The binder covered a surface of the major virion structural protein where several strands met neighbouring loops. Aromatic and aliphatic side chains lay there among polar groups and exposed backbone.

The target sequence was: MAKNSKIYWNYERPTRAVASVDISAGFGLVLDTTLGDSNQSVPKYKLPAAGGRIDGVSVDDVKAGVFFDLVNEKEKFVPIKAAATFGTGVELAVTAAGKFQIATTDQLVVAISQTGATAVDQVVTALLVAPYSKGA

The starting design, a 64-residue minibinder, was: SSDSTTDEMLRQLEQFIKQNPTEEEVFELLSQLIQQYNGQVTTKQAFKVFREGRRLYQEHQEEQ

Structure prediction before any mutation:
């Protein structure tokens, strides 16, 4: 039986994606189902709704229309970009800008911080999780 | 941020890996380095360190 090269601090299988808007590495993104590029064989991704789901995290900084790599392995740690300050072990939700901050009631928790942020735009390590609603 | 910063982070990881730490200890050092060098590395560079750090660890495990 194969083994234990599984490393939970890694994303092993990025998917090829195209940006609907300008994005940065560490942004959470969602699939863009807009029909304007319906003959595009590579899925497009856009910024999420605040407190909503994400379909992955960008590995790259790219302009709209440019190809990039997306990672979406749950229960794996990835770098993300902070939208605000927060400590370690904190439930995180996305903003409409694709960055991550403390989840509030009724938002979807999409990650748990491993390291803290002391300023906006800092890189932190976070565990991607299967999403669940933040309780009161 | 610069390529020399990510090279230094990877050098520190590689030296630590030679001491036969657990996978968890390697990951903890990786996270500490990203935190220590915050403001000097971009998120893209952090992804690179994440991937290359994993390769260093896996190569060491295969040598054992």
């Amino acid at each position: 039986m194969a083994k234990n090269s599984k490393i939970y601090w890694n994303y092993e299988r990025p998917t090829r994606a195209v940006a609907s808007v300008d994005i940065s590495a560490g942004f959470g993104l969602v699939l863009d189902t807009t029909l304007g590029d319906s003959n595009q064989s590579v899925p497009k991704y856009k910024l999420p709704a605040a407190g909503g789901r994400i379909d992955g995290v960008s590995v790259d900084d790219v302009k709209a229309g440019v190809f990039f790599d997306l990672v979406n392995e749950k229960e794996k740690f990835v770098p993300i970009k902070a939208a605000a300050t927060f400590g370690t072990g904190v439930e995180l939700a996305v903003t409409a800008a694709g960055k991550f901050q403390i989840a509030t009631t009724d938002q979807l928790v999409v990650a748990i911080s491993q390291t803290g942020a002391t300023a906006v735009d800092q890189v932190v390590t976070a565990l991607l999780v299967a999403p669940y609603s933040k309780g009161a | 941020s610069s390529d020399s910063t990510t090279d230094e982070m990877l050098r520190q990881l590689e030296q630590f890996i030679k001491q036969n730490p657990t996978e968890e200890e390697v990951f903890e050092l990786l996270s500490q380095l990203i935190q220590q060098y915050n403001g000097q590395v971009t998120t893209k560079q952090a992804f690179k360190v994440f991937r290359e750090g994993r390769r260093l660890y896996q190569e060491h495990q295969e040598e054992q």

All structures here were computed, and each verdict rests on a prediction about the interface, with no affinity measured. Every replacement was made in the binder's working design, the best so far, which changed only when a candidate improved on it. Contact partners named below belong to the target.

The first candidate had leucine in place of Phe27, a second-helix residue resting against Tyr8, Trp9, Phe77 and Gln114. Predicted binding was essentially unchanged. Leucine kept Trp9 and Phe77, suggesting that a smaller hydrophobic group could do much of the ring's work.

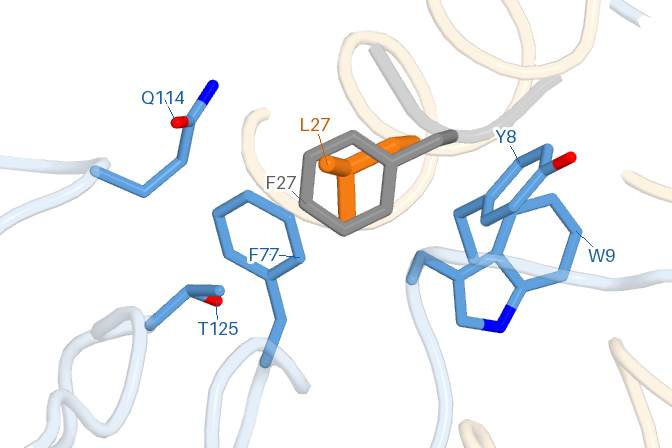
Leucine (orange) in place of Phe27 (gray), with target residues including Trp9 and Phe77 in blue. In every panel, a dashed line is a polar contact in that particular model; the text counts only contacts that most of the models share.

Next came glutamine in place of Asn38, a loop residue that touched Gln122 and hydrogen-bonded to the backbone of Val123. This was predicted to strengthen binding, and the candidate became the working design. The partners stayed the same, so the contacts did not explain the gain, though an extra methylene may have let the amide reach the strand more comfortably.

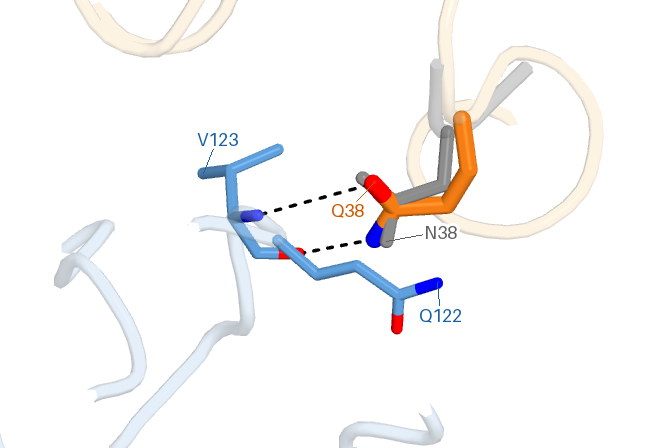
Glutamine in place of Asn38, beside the target's Gln122 and Val123.

Glutamine in place of Phe27 altered a side chain that now lay against Trp9, Phe77, Gln114 and Thr125. The candidate was a poorer predicted binder. Glutamine retained only Trp9 and Phe77 and formed no hydrogen bond, so in this setting it probably gave up nonpolar contact without compensation.

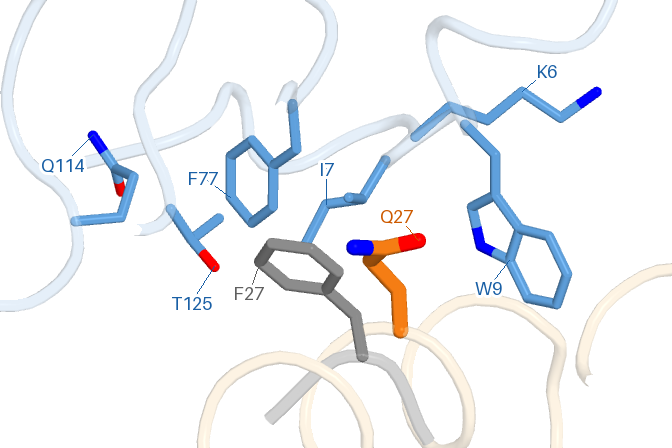
Glutamine in place of Phe27, with the target's Trp9, Phe77, Gln114 and Thr125.

On the third helix, tryptophan was tried in place of Phe50, which sat on Phe77, Pro79 and Thr125. The replacement was predicted to weaken binding. The indole added Trp9 and Val78, but the binder's Lys44 lost its salt bridge to Asp60. The larger ring may have shifted how the helix was seated.

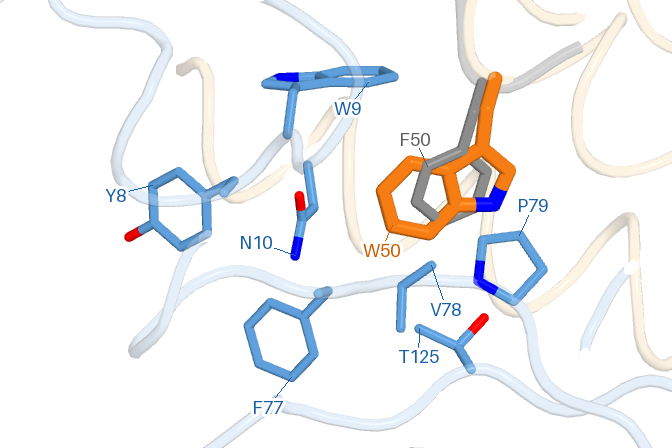
Tryptophan in place of Phe50, among the target's Trp9, Phe77, Val78 and Pro79.

Leucine in place of Phe27 returned, now alongside the binder's Gln38, with the outgoing ring touching Trp9, Phe77, Gln114 and Thr125. Again, predicted binding hardly moved. Leucine met Tyr8, Trp9 and Phe77, apparently enough to stand in for phenylalanine.

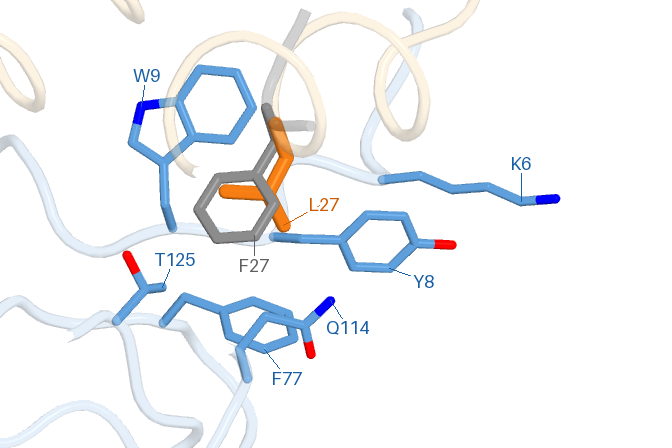
Leucine in place of Phe27, near the target's Tyr8, Trp9 and Phe77.

Isoleucine in place of Phe27 put a β-branched side chain where the ring had those same partners. It was predicted to bind about as tightly as the working design. Isoleucine also reached Tyr8, Trp9 and Phe77, so the exact hydrophobic shape seemed to matter little.

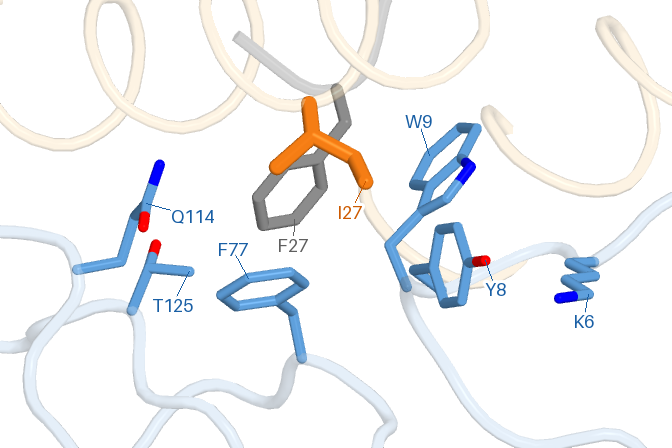
Isoleucine in place of Phe27, with the target's Tyr8, Trp9 and Phe77.

Another candidate carried arginine in place of Phe47, a third-helix residue nestled among Tyr11, Ser58, Val59, Val78 and Pro79. It was predicted to bind far more weakly. No reliable bound arrangement emerged, plausibly because a charged group was costly to bury in this largely nonpolar pocket.

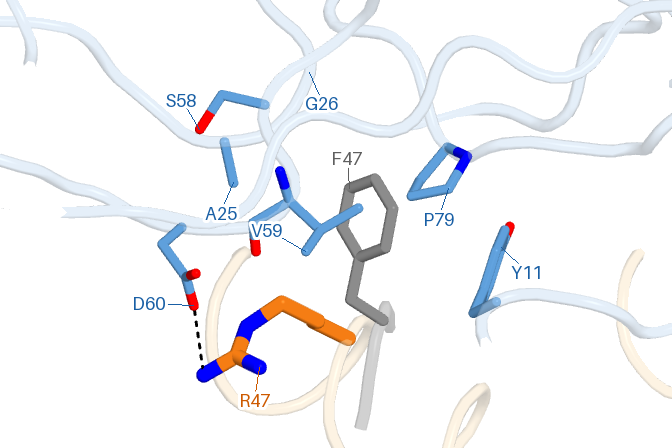
Arginine in place of Phe47, with the target's Tyr11, Ser58, Val59 and Pro79.

Methionine in place of Phe47 offered that pocket a flexible, uncharged chain. This candidate was a poorer predicted binder. Methionine kept every partner but Ser58, while the salt bridge from the binder's Lys44 to Asp60 disappeared. Hydrophobicity alone seemed insufficient, and a broad, rigid ring probably filled the space better.

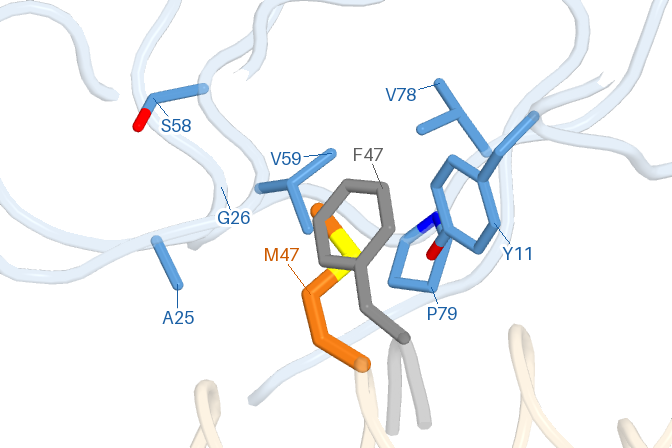
Methionine in place of Phe47, amid the target's Tyr11, Val59, Val78 and Pro79.

Further along the helix, methionine in place of Arg54 removed a side chain that leaned on Trp9 and formed a salt bridge with Glu12. It was predicted to weaken binding. Methionine only grazed Ile7 and Tyr11, and the binder's Val26 and Leu30 lost touch with Trp9. The loss of a polar attachment to this loop was a likely cause.

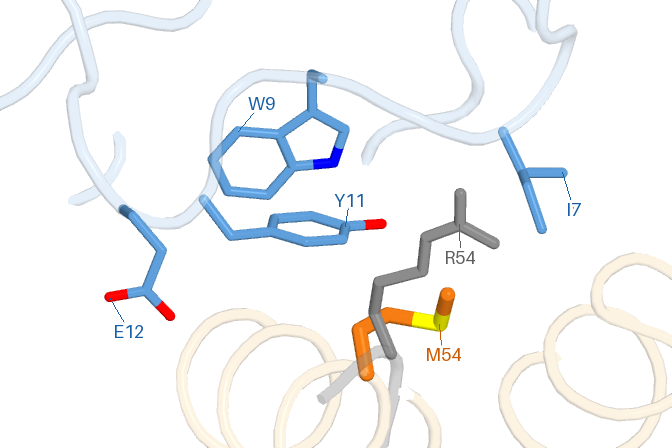
Methionine in place of Arg54, near the target's Ile7, Trp9, Tyr11 and Glu12.

On the second helix, lysine was put in place of Leu30, whose partner was Trp9. The replacement was predicted to weaken binding greatly. The complex could not be modelled with confidence, leaving no dependable contacts to explain the result.

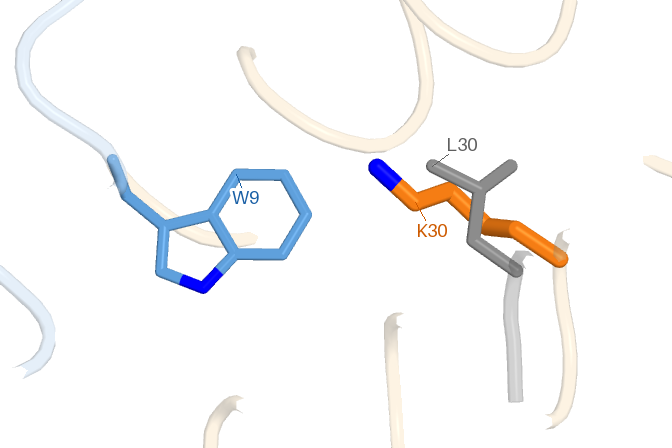
Lysine in place of Leu30, with the target's Trp9.

Glutamate in place of Leu30 brought the opposite charge to the same spot beside Trp9. Predicted binding stayed about level. Glutamate scarcely brushed the indole, so close packing there appeared dispensable in this candidate, and the position seemed to tolerate negative charge better than positive.

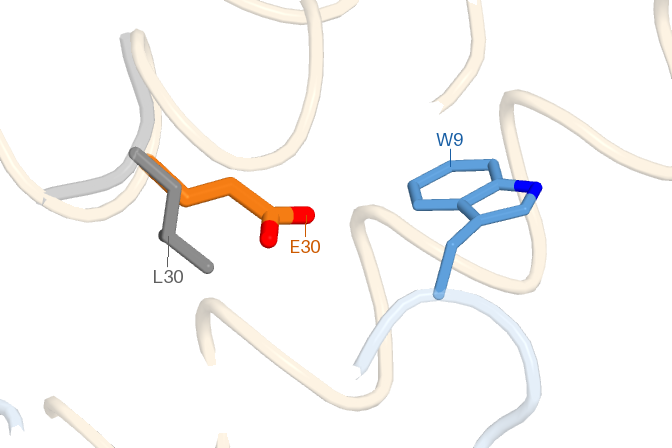
Glutamate in place of Leu30, beside the target's Trp9.

Aspartate in place of Thr43 changed a third-helix residue lying against Ala25 and Val123. The candidate was a much poorer predicted binder. It yielded no trustworthy docked structure, perhaps because a carboxylate would have shed water against nonpolar neighbours that suited threonine's methyl group.

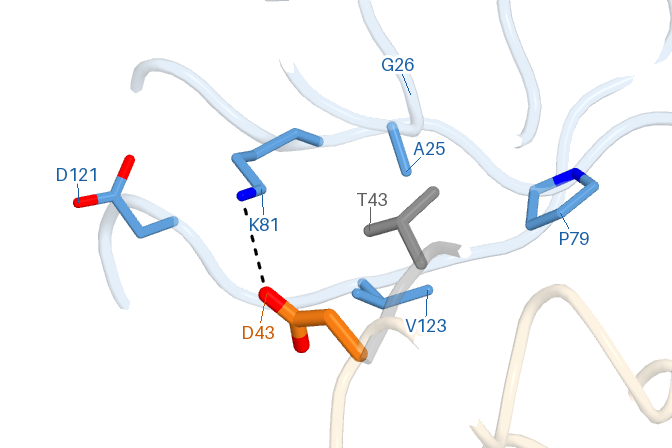
Aspartate in place of Thr43, with the target's Ala25, Pro79 and Val123.

Methionine in place of Phe50 exchanged the ring on Phe77, Pro79 and Thr125 for a slender chain. This candidate was predicted to bind more tightly and became the working design. Methionine touched Asn10, Phe77 and Pro79, while the binder's Gln35 traded a hydrogen bond to the backbone of Gly116 for bonds to Thr115 and the backbone of Val123. Taken with the tryptophan result, this suggested a site that preferred flexibility to bulk.

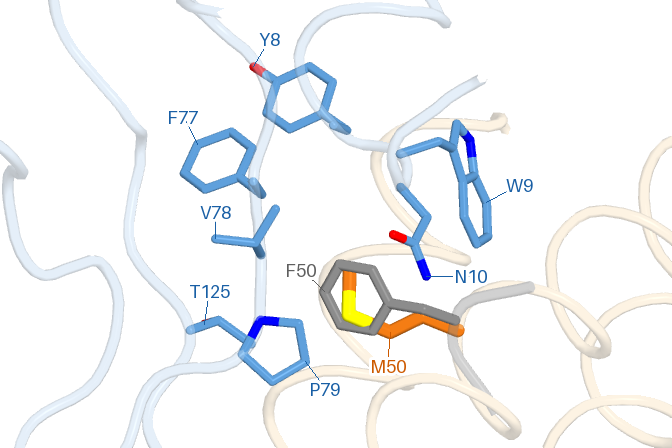
Methionine in place of Phe50, among the target's Asn10, Phe77 and Pro79.

Glutamine in place of Arg54 then removed the charge from the residue that contacted Trp9 and paired with Glu12. The candidate was a comparable predicted binder and was not kept. Glutamine lay against Ile7, Trp9 and Asn10 and hydrogen-bonded to Asn10. That bond, which methionine at this position had lacked, may have offset the missing salt bridge.

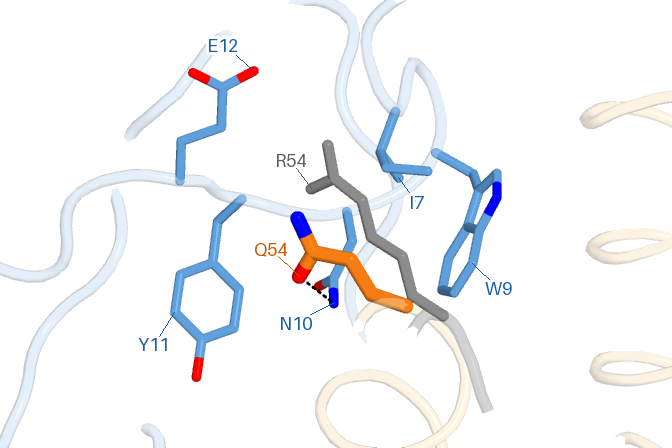
Glutamine in place of Arg54, with the target's Ile7, Trp9, Asn10 and Glu12.

Valine in place of Glu23 altered a second-helix residue that now only skimmed Ser5 and Trp9. It made little difference to predicted binding. Valine had just a glancing contact with Tyr8, consistent with a position at the rim of the interface.

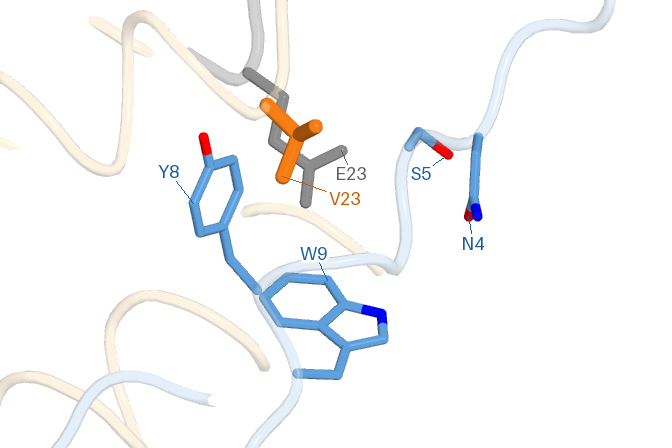
Valine in place of Glu23, near the target's Ser5, Tyr8 and Trp9.

Lysine in place of Glu23 reversed the charge near Ser5 and Trp9. This too was predicted to leave binding much as it was. Lysine settled against Trp9 while the binder's Leu30 lost that contact, and neither charge appeared to be preferred.

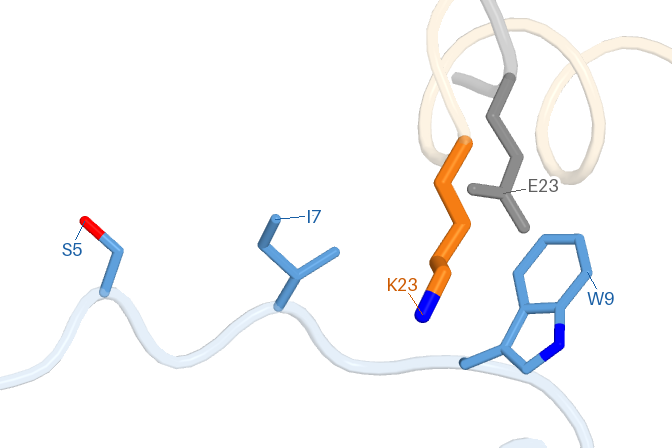
Lysine in place of Glu23, with the target's Ser5, Ile7 and Trp9.

Isoleucine in place of Gln38 changed the loop residue that touched Gln122 and bonded to the backbone of Val123. The candidate was predicted to bind much more weakly. Isoleucine still met Gln122, but its side chain could form no hydrogen bond, and the binder's Ile34 and Gln35 also lost Val123. An amide here probably anchored that stretch of the binder to the strand.

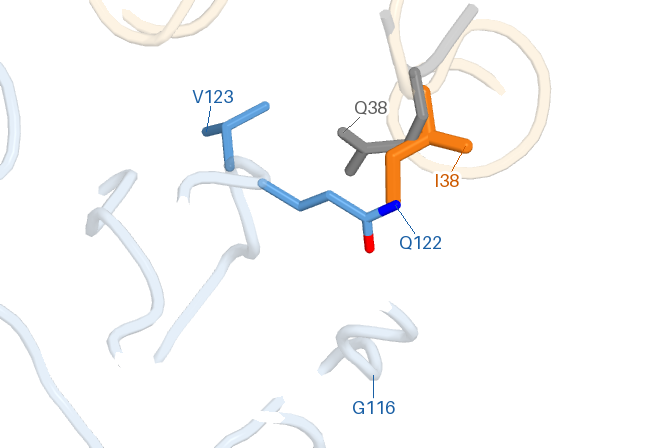
Isoleucine in place of Gln38, beside the target's Gly116, Gln122 and Val123.

Asparagine in place of Leu30 set a short, neutral polar group where leucine had rested on Trp9. It was predicted to weaken binding. Asparagine made only faint contact with the indole, but so had the tolerated glutamate, so packing alone did not explain the difference. Asparagine's low helix propensity may have contributed.

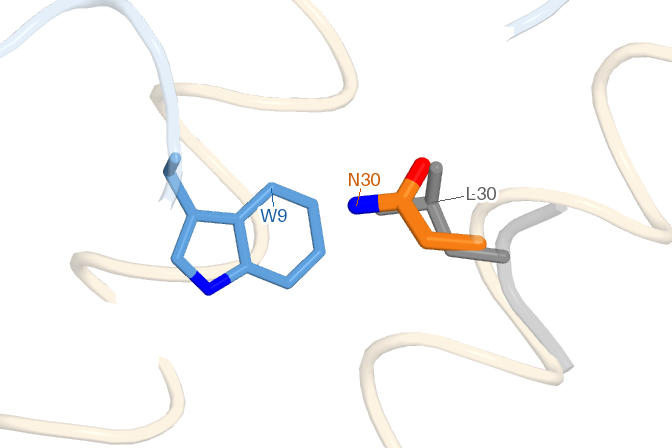
Asparagine in place of Leu30, next to the target's Trp9.

Glutamine in place of Phe27 was tried again, now with Met50 in the binder and the outgoing ring against Tyr8, Trp9, Phe77 and Gln114. The candidate was a better predicted binder and became the working design. Glutamine kept Trp9 and Phe77 and this time hydrogen-bonded to Asn10 and Gln114, while the binder's backbone at Phe47 and Met50 gained bonds to Tyr11 and Asn10, respectively. Only position 50 distinguished this candidate from the earlier one with Gln27, so methionine may have left room for the amide to find partners.

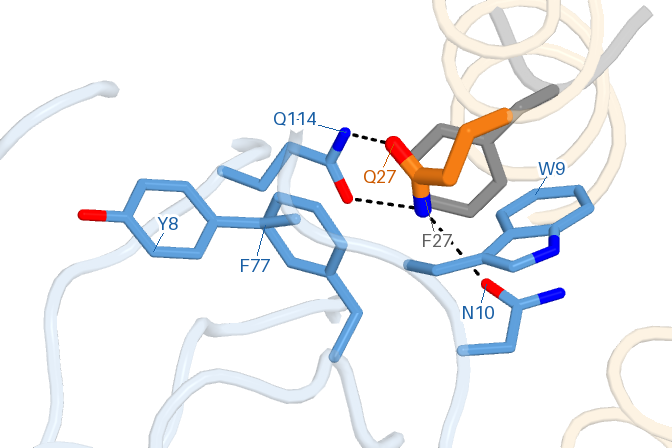
Glutamine in place of Phe27, among the target's Trp9, Asn10, Phe77 and Gln114.

That candidate was the best overall, carrying glutamine in place of Asn38, methionine in place of Phe50 and glutamine in place of Phe27. It was predicted to bind far more tightly than the starting design, with a confidently modelled interface.

Its sequence was: SSDSTTDEMLRQLEQFIKQNPTEEEVQELLSQLIQQYQGQVTTKQAFKVMREGRRLYQEHQEEQ

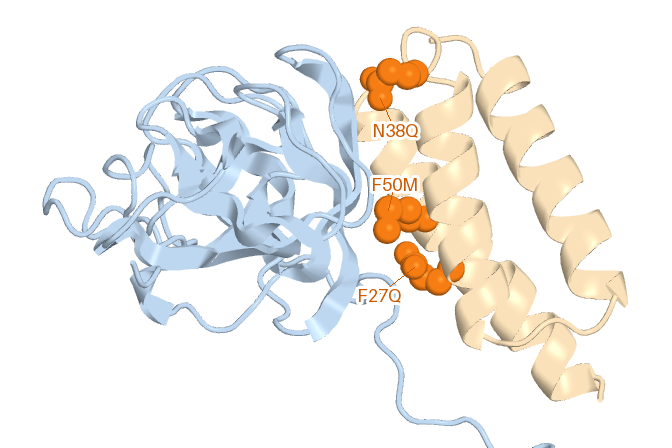
The whole final complex, with the target pale blue, the binder pale orange and side chains differing from the start as orange spheres.

For this target, the predictions favored an aromatic ring at binder position 47, in the pocket by Tyr11, Val59 and Pro79, and flexible methionine at 50, over Phe77 and Pro79. They favored an amide at 38, preferably glutamine, bonded to the backbone of Val123, and threonine over aspartate at 43. Position 54 suited a polar side chain able to reach Glu12 or Asn10. Position 27 accepted several hydrophobic residues alongside the binder's Phe50, and preferred glutamine only alongside Met50. Leucine or glutamate served at 30, while 23 was permissive. The replacements to avoid most were arginine at 47, aspartate at 43, lysine at 30 and isoleucine at 38, followed by tryptophan at 50, methionine at 47 or 54, and asparagine at 30.